# Editing a minibinder against an AA1-like domain-containing protein

The starting design was an 81-residue minibinder that laid its third and fourth strands against the strands and adjoining loops of an AA1-like domain-containing protein from Eurotiales.

Target sequence: MQFTNTAALACALFSSIGLAAPRESAWGSVATVQLANDHSGANANVNIPVDGEKRSVQELWGHTAVAEHGLVFASSTQLTAFKQTTSCTFTKGDKVEATLNAQKTWASFGGVVDLCDAYIVCECDL

Starting binder: GRTVTVRREGNRAVVRVRDDDLGVLDYHVPLQRPNRHVDQDFEFRDIPINVTARGLRVNVTYPDEDDPYDTVEETYRLDNQ

Here is the predicted structure of the unmutated complex.
């Protein structure tokens, strides 16, 4: 069996292996997201899988420097490491609090906001 | 080419990276008291960019455009802004 032909044929399958970068970019992709409280000077980075799953901000940041008494306070957010197809959105109820992507990697919440009931979703954008 | 500028906005440094092929992007780095060290890694289009800060001194490190095994290191002082 020839090595090059077998490897090329496997890569040519219609499966996600050939379309998705095999370096785990799409499947193992992780975005690093910062919350910062500019009044207190606190900030913390968290690694979030880019998989479209909704995650609690309190669970992700609740044991970090931006948490006080079980509440998460932040005035801004930032993507610090990410693939160019990454999009992350913070929500509180039905309201979008911030959206981060390759064109807008930093956003202000417009003051210090209580995010204990907020969620974040990071997903691969089209 | 690739150029970096740094400016102060309140308690944050704004590091602007301009690349003729990749565009322009701003990275925000929190500034802390002089006895505290901030070290943040950014990744833009597979380019690793490291920013460190101590007080109002900011150091930016990134790969050389022509030789990615070499690094460019630039230091900025923000106390006159």
């Amino acid at each position: 069996m020839q090595f090059t032909n077998t490897a090329a044929l496997a890569c040519a399958l219609f499966s996600s292996i050939g379309l998705a970068a095999p370096r785990e970019s799409a499947w193992g992709s992780v975005a690093t997201v910062q919350l910062a409280n500019d009044h207190s000077g606190a900030n913390a980075n968290v690694n979030i899988p880019v998989d479209g799953e909704k995650r609690s901000v309190q669970e992700l940041w609740g044991h970090t420097a931006v948490a006080e008494h079980g509440l998460v306070f932040a005035s801004s957010t930032q993507l610090t490491a990410f693939k160019q197809t990454t999009s992350c959105t913070f929500t509180k109820g039905d309201k979008v609090e911030a959206t981060l992507n390759a064109q807008k990697t930093w956003a202000s919440f417009g003051g210090v906001v209580d995010l204990c009931d907020a969620y974040i979703v990071c997903e691969c954008d089209l | 080419g690739r150029t970096v500028t740094v400016r102060r906005e309140g308690n944050r440094a704004v590091v602007r990276v301009r690349d003729d092929d990749l565009g322009v992007l701003d990275y925000h780095v929190p500034l802390q008291r002089p006895n505290r060290h901030v070290d943040q890694d950014f990744e833009f289009r597979d380019i690793p960019i490291n920013v460190t800060a101590r007080g109002l001194r900011v150091n930016v490190t990134y790969p050389d455009e022509d030789d990615p095994y070499d690094t460019v290191e630039e230091t900025y002082r923000l106390d006159n802004q």

On the binder's third strand, Leu25 rested against target Thr105, Asp26 made a backbone hydrogen bond to the same threonine, and His28 made one to target Gln78 while leaning on Trp106. Binder Pro30 met target Asn43, and Gln32, in the following loop, hydrogen-bonded to the backbone of target Gly41.

On the fourth strand, Gln40 hydrogen-bonded to target Gln34, Phe42 covered target Thr80, and Glu43 paired backbone to backbone with that threonine while touching Ala81. Just beyond, binder Arg45 lay against target Gln84.

All structures and outcomes here were computed, with a predicted interface score standing in for any experiment. Each variant was compared with the reference, meaning the best design up to that point.

## 1. N11K and F42T

The variant carrying N11K and F42T scored below the starting design. Binder Asn11, in a loop, had only grazed target Asp38, whereas Phe42 had covered target Thr80. The variant could not be placed reliably. Trading a broad ring for a small threonine seemed the likelier cause, though the edits were not separated, and neither was kept.

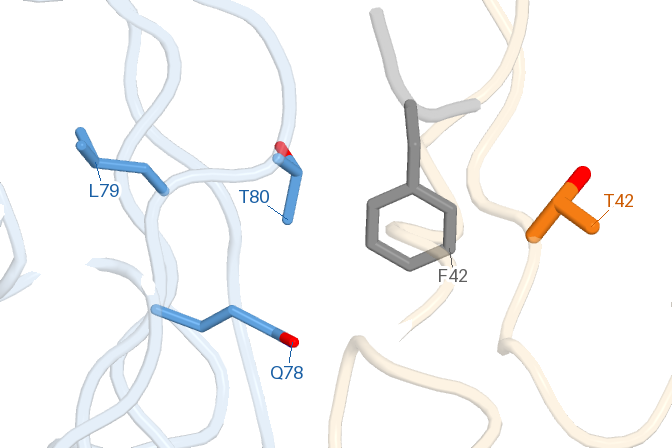
F42T laid onto the earlier pose near target Gln78, Leu79 and Thr80, with the old side chain gray, the new one orange and target residues blue. Each close-up shows one of several predicted models, with close polar atoms joined by dashes; the discussion ignores those that don't recur across predictions.

## 2. F42A and E43A

Together, F42A and E43A were predicted to be damaging, and the starting design remained the reference. These fourth-strand neighbors had held target Thr80 and Ala81, and with both shortened no convincing pose emerged. Alanine can still form the backbone hydrogen bond that Glu43 made, so the cost may have come from lost side-chain surface or from alanine's weaker preference for strands.

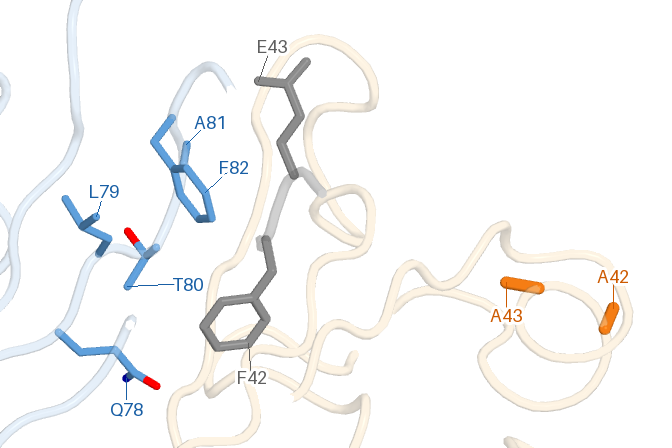
F42A and E43A laid onto the earlier pose, beside target Gln78 through Phe82.

## 3. R12W and Q32F

With R12W and Q32F, the design scored above the reference. On the binder's second strand, Arg12 had made only glancing contact with target Asp38 and Trp106, while tryptophan settled against target Ser76 and Trp106. Binder Phe32 gave up the glutamine's hydrogen bond and spread across target Asn37, Asp38 and Gly41.

Both rings plausibly helped by burying more surface, since even a polar loop offers flat peptide groups to rest on. The credit could not be divided, and both edits were carried forward.

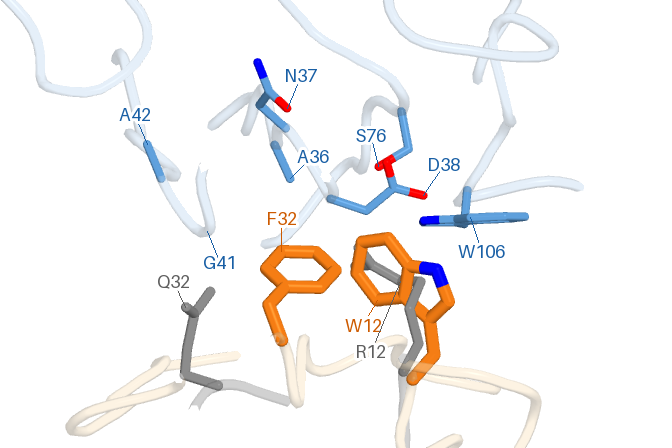
R12W and Q32F, with the old binder laid onto the new pose, near target Asn37, Asp38, Gly41, Ser76 and Trp106.

## 4. Q40L and R45L

The pair Q40L and R45L scored far below the reference and was dropped. Binder Gln40 had hydrogen-bonded to target Gln34, and Arg45 had reached target Gln84. Leucine's side chain offers no hydrogen bond to either amide, so these polar partners may have been poorly served. No dependable pose was available to check that reading.

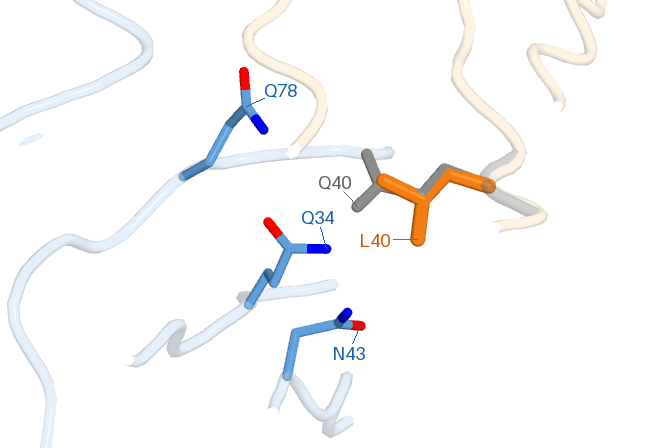
Q40L laid onto the earlier pose, with target Gln34, Asn43 and Gln78.

## 5. L25F and F32V

Combining L25F with F32V gave a variant that was inferior by the score. In the reference, binder Leu25 only brushed target Phe82, Ala102 and Thr105. Phenylalanine made firmer contact with Phe82, and as the pose shifted, binder Trp12 reached target Asp38.

Binder Val32, however, kept only target Gly41, giving up Asn37 and Asp38. Reduced coverage of that loop may have outweighed the gains, and both edits were left behind.

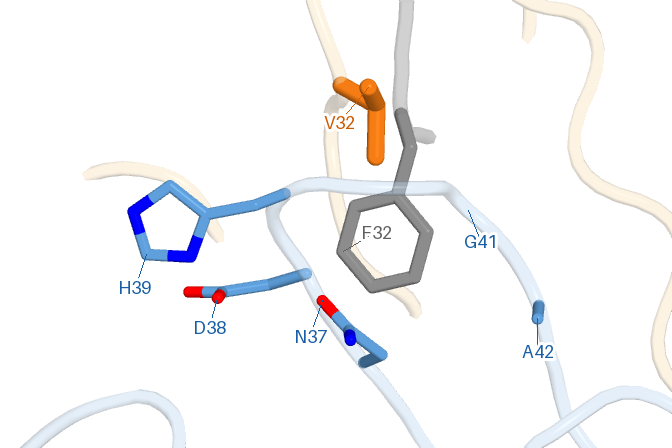
F32V beside target Asn37, Asp38, His39, Gly41 and Ala42.

## 6. Y27F

The single edit Y27F scored far above the reference. On the binder's third strand, Tyr27 had scarcely reached target Gln78; without the hydroxyl, the ring lay against target Phe82 and the binder repositioned. Binder Leu25 now met target Ala102, and the seventh strand engaged target Thr80, through contact from Tyr76 and a backbone pairing from Arg77.

In exchange, binder Trp12 lost target Ser76, Phe32 lost target Asn37, and Gln40 lost its hydrogen bond to target Gln34. A hydroxyl is costly to bury without a partner, so removing it may have opened up this arrangement. Y27F was carried forward.

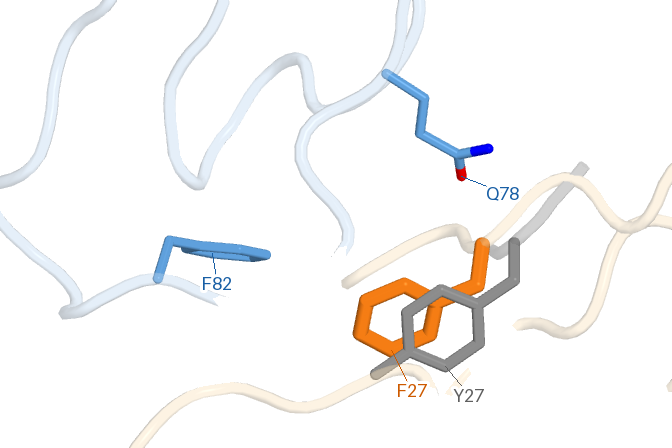
Y27F with target Gln78 and Phe82.

## 7. L25Q and E74R

L25Q with E74R was predicted to be strongly damaging, and the reference stood. Binder Leu25 had touched target Ala102, while Glu74, on the seventh strand, had no consistent target partner. The variant found no reliable placement. Either the lost hydrophobic contact or the charge reversal could have been responsible, and this variant alone could not distinguish them.

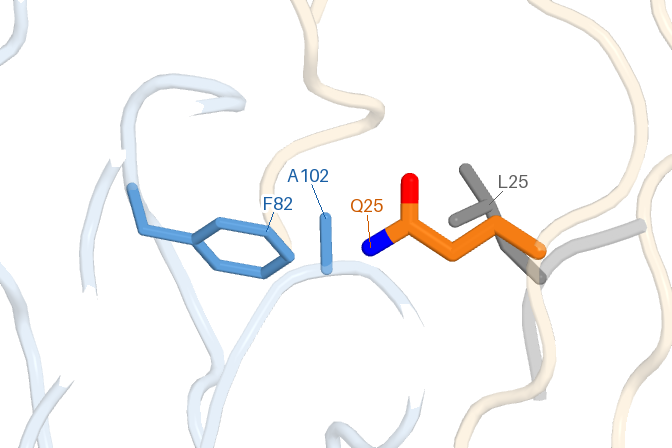
L25Q with target Phe82 and Ala102.

## 8. R77K and L78F

The edits R77K and L78F scored below the reference and were not kept. Binder Arg77 had paired its backbone with target Thr80 and Phe82 and touched Ala81, while binder Leu78 lay along target Phe82, Lys83 and Gln84.

In the shifted pose, the lysine only skimmed Thr80 and the phenylalanine had no lasting contact, although binder Leu22 picked up target Gln84. Lysine has the same backbone groups as arginine, so I suspect the new side chains changed how the segment sat.

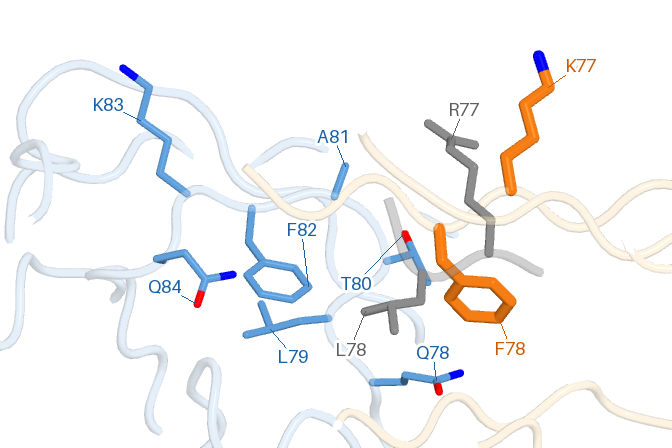
R77K and L78F alongside target Gln78 through Gln84.

## 9. D70R

On its own, D70R was far inferior by the score and was discarded. Asp70 sat in a binder loop with no persistent target contact, yet with arginine there the complex could not be modelled confidently. The contacts did not explain this; reversing the charge may have disturbed the binder's own loop.

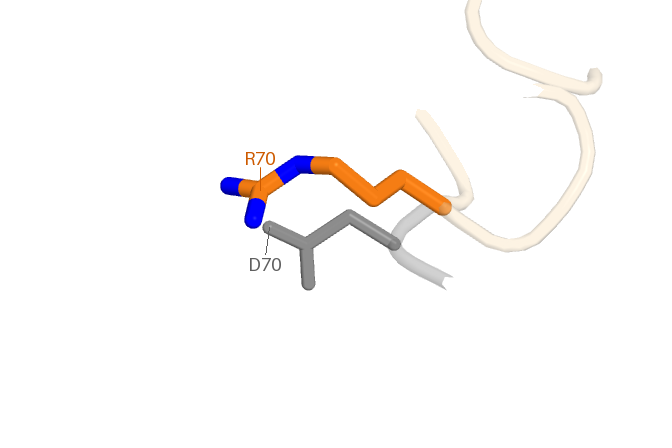
D70R, with no target residue close enough to be drawn.

## 10. H28D and D79S

The variant with H28D and D79S fell far below the reference in score. Binder His28 had combined a backbone hydrogen bond to target Gln78 with contact on Trp106. Binder Asp79, in the terminal loop, had touched target Phe82 and paired with its backbone.

No trustworthy pose remained. A small, charged carboxylate is probably a poor substitute for a ring beside tryptophan, but the serine may also have contributed. Neither edit was retained.

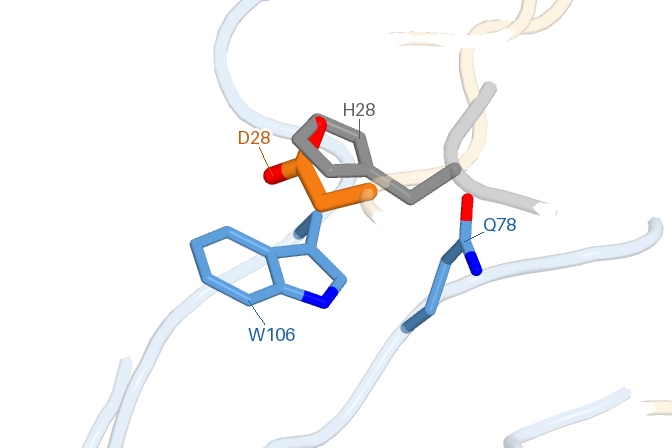
H28D laid onto the earlier pose, with target Gln78 and Trp106.

## 11. D26L and Y76H

D26L and Y76H were predicted to be highly damaging as a pair and were set aside. Binder Leu26 preserved the aspartate's backbone hydrogen bond to target Thr105, but His76 lost the tyrosine's contact with target Thr80. The pose moved, separating binder Arg77 from target Thr80 and Ala81, and binder Leu25 from target Ala102. That pattern suggested a loosened seventh strand, without clearing D26L.

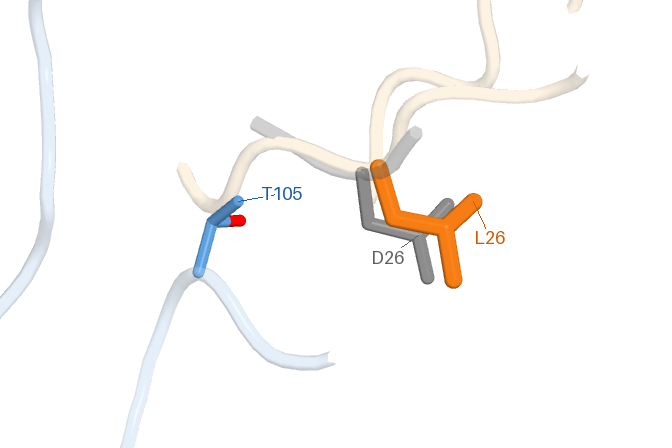
D26L next to target Thr105.

## 12. P34L

P34L alone scored far below the reference, so the proline stayed. Binder Pro34 had rested against target Gly41, and the leucine variant had no well-defined position on the target. Proline restricts the backbone, and it may have been shaping the loop that also presented Phe32, a job leucine's extra bulk would not do.

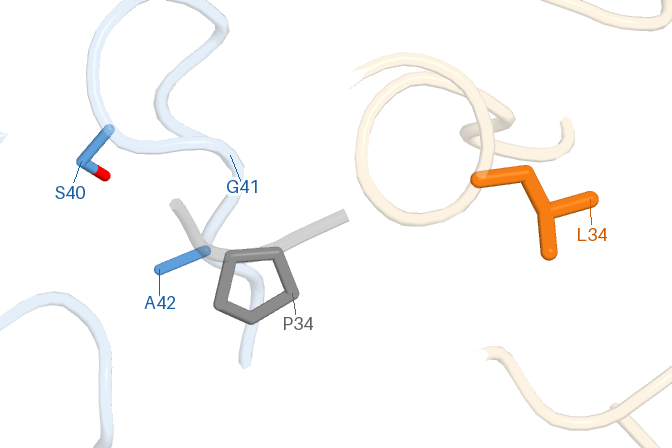
P34L laid onto the earlier pose, near target Ser40, Gly41 and Ala42.

## 13. W12G and R77S

By the score, W12G with R77S was far inferior, and both were dropped. Binder Trp12 had leaned on target Trp106, and Arg77 had run along target Thr80, Ala81 and Phe82. The variant gave no credible pose. Glycine removes the whole ring and tends to destabilize strands, while serine removes most of arginine's surface, so two separate patches may have suffered at once.

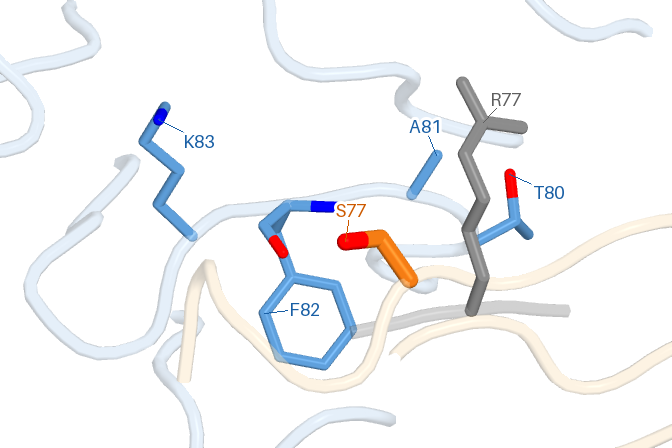
R77S laid onto the earlier pose, with target Thr80, Ala81, Phe82 and Lys83.

## 14. L25Q and L56G

L25Q with L56G was predicted to be advantageous, and this variant became the reference. Binder Gln25 exchanged leucine's contact with target Ala102 for a hydrogen bond to Thr105. Binder position 56, in a loop, had no stable target contact before or after.

As the pose shifted, binder Phe32 regained target Asn37, Gln40 recovered its hydrogen bond to target Gln34, and Arg33 bonded to the backbone of target Ser40. Meanwhile binder Asp26, Phe27 and Pro34 let go of target Thr105, Phe82 and Gly41, respectively.

Glutamine at 25 was evidently acceptable in this setting, which cast suspicion on E74R in variant 7. Still, glycine could have helped indirectly by relaxing its loop, so the gain belonged to the pair.

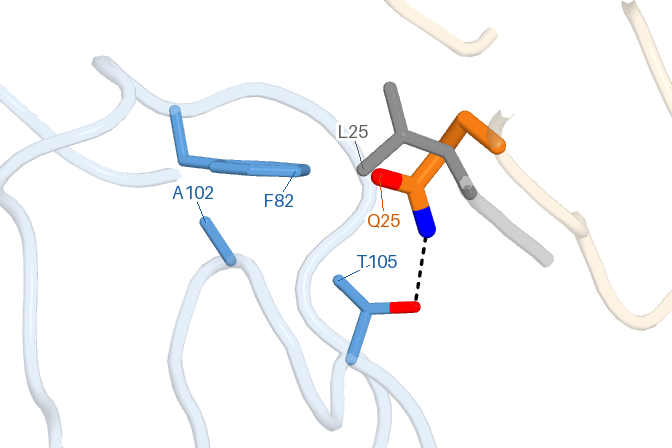
L25Q with target Phe82, Ala102 and Thr105.

## 15. R33N and E43N

R33N and E43N together scored far below the new reference and were not adopted. Binder Arg33 had hydrogen-bonded to the backbone of target His39 and Ser40, and the shorter asparagine held neither. Binder Asn43, by contrast, kept the glutamate's backbone pairing with target Thr80 and its contact with Ala81.

Elsewhere, binder Asp26 regained its bond to target Thr105 as Gln25 lost its own, and binder Gln40 lost a bond to target Asn43. The loss of arginine's reach looked the likelier cause, although it was not isolated.

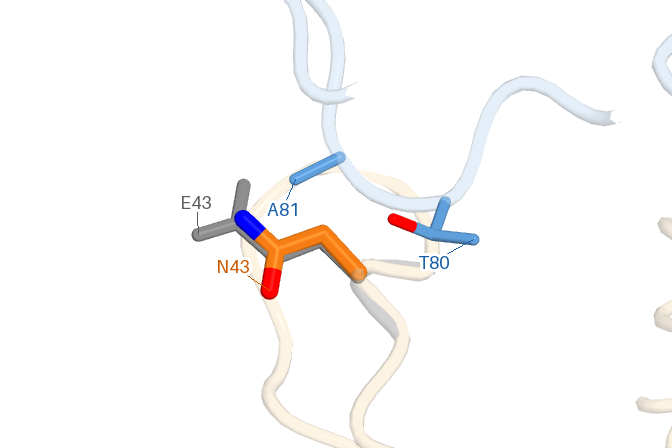
E43N, with the old binder laid onto the new pose, beside target Thr80 and Ala81.

## 16. F42Q

The lone edit F42Q was predicted to be severely damaging and was rejected. Where binder Phe42 had covered target Thr80, glutamine hardly reached it. The pose shifted, and binder Gln40 lost its hydrogen bond to target Asn43. A broad nonpolar face probably suited the threonine's methyl group and steadied the strand, which also fitted the losses in the variants carrying threonine or alanine here.

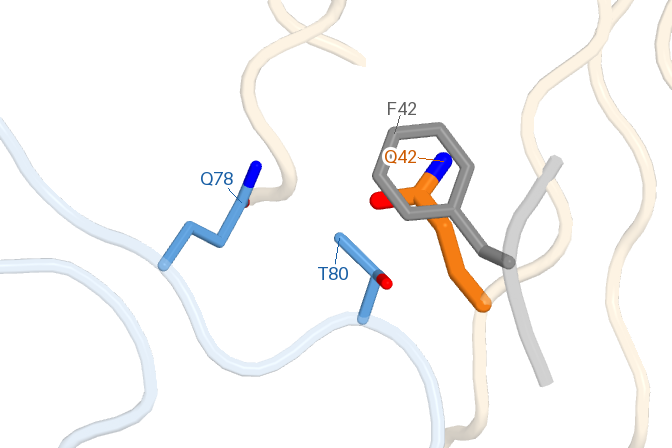
F42Q with target Gln78 and Thr80.

## The final design and what the target wants

The best design was variant 14, which carried R12W, L25Q, Y27F, Q32F and L56G. It scored far above the start, and its interface was predicted with confidence.

Final binder: GRTVTVRREGNWAVVRVRDDDLGVQDFHVPLFRPNRHVDQDFEFRDIPINVTARGGRVNVTYPDEDDPYDTVEETYRLDNQ

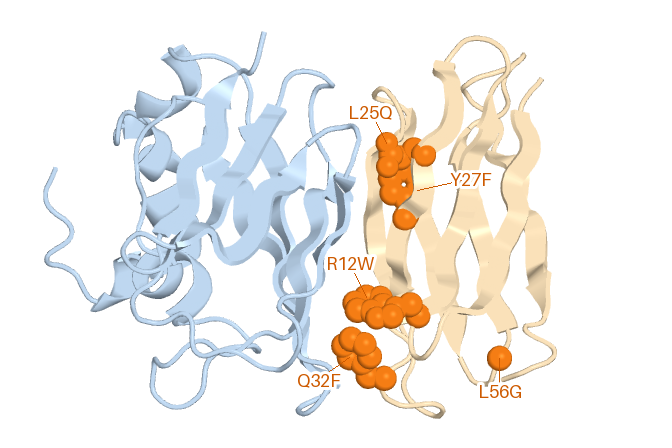
The whole final complex, with the target pale blue, the binder pale orange and side chains that differ from the start as orange spheres.

The predictions favored a binder that paired its backbone with target Thr80, through position 43, and presented rings to the surrounding surface. Single edits gave the clearest evidence: phenylalanine was much preferred to glutamine at binder position 42 and to tyrosine at 27, although Phe27's contact with target Phe82 did not persist. Paired edits supported binder Trp12 and His28 against target Trp106, and binder Phe32 across target Ala36, Asn37, Asp38 and Gly41.

Around those rings, the favored design used polar side chains with enough reach. Binder Gln25 bonded to target Thr105, Arg33 to the backbone of target His39 and Ser40, and Gln40 to target Gln34 and Asn43. Binder Arg45 lay against target Gln84, and Asp46 formed a salt bridge with target Lys83.

The predictions disfavored variants that removed the rings, put leucines at binder positions 40 and 45, shortened Arg33 or altered positions 76 to 79, though all of those edits came in pairs. They also favored leaving binder Pro34 and Asp70 in place: leucine at the first and arginine at the second were each very costly alone, even though Asp70 had no steady partner on the target.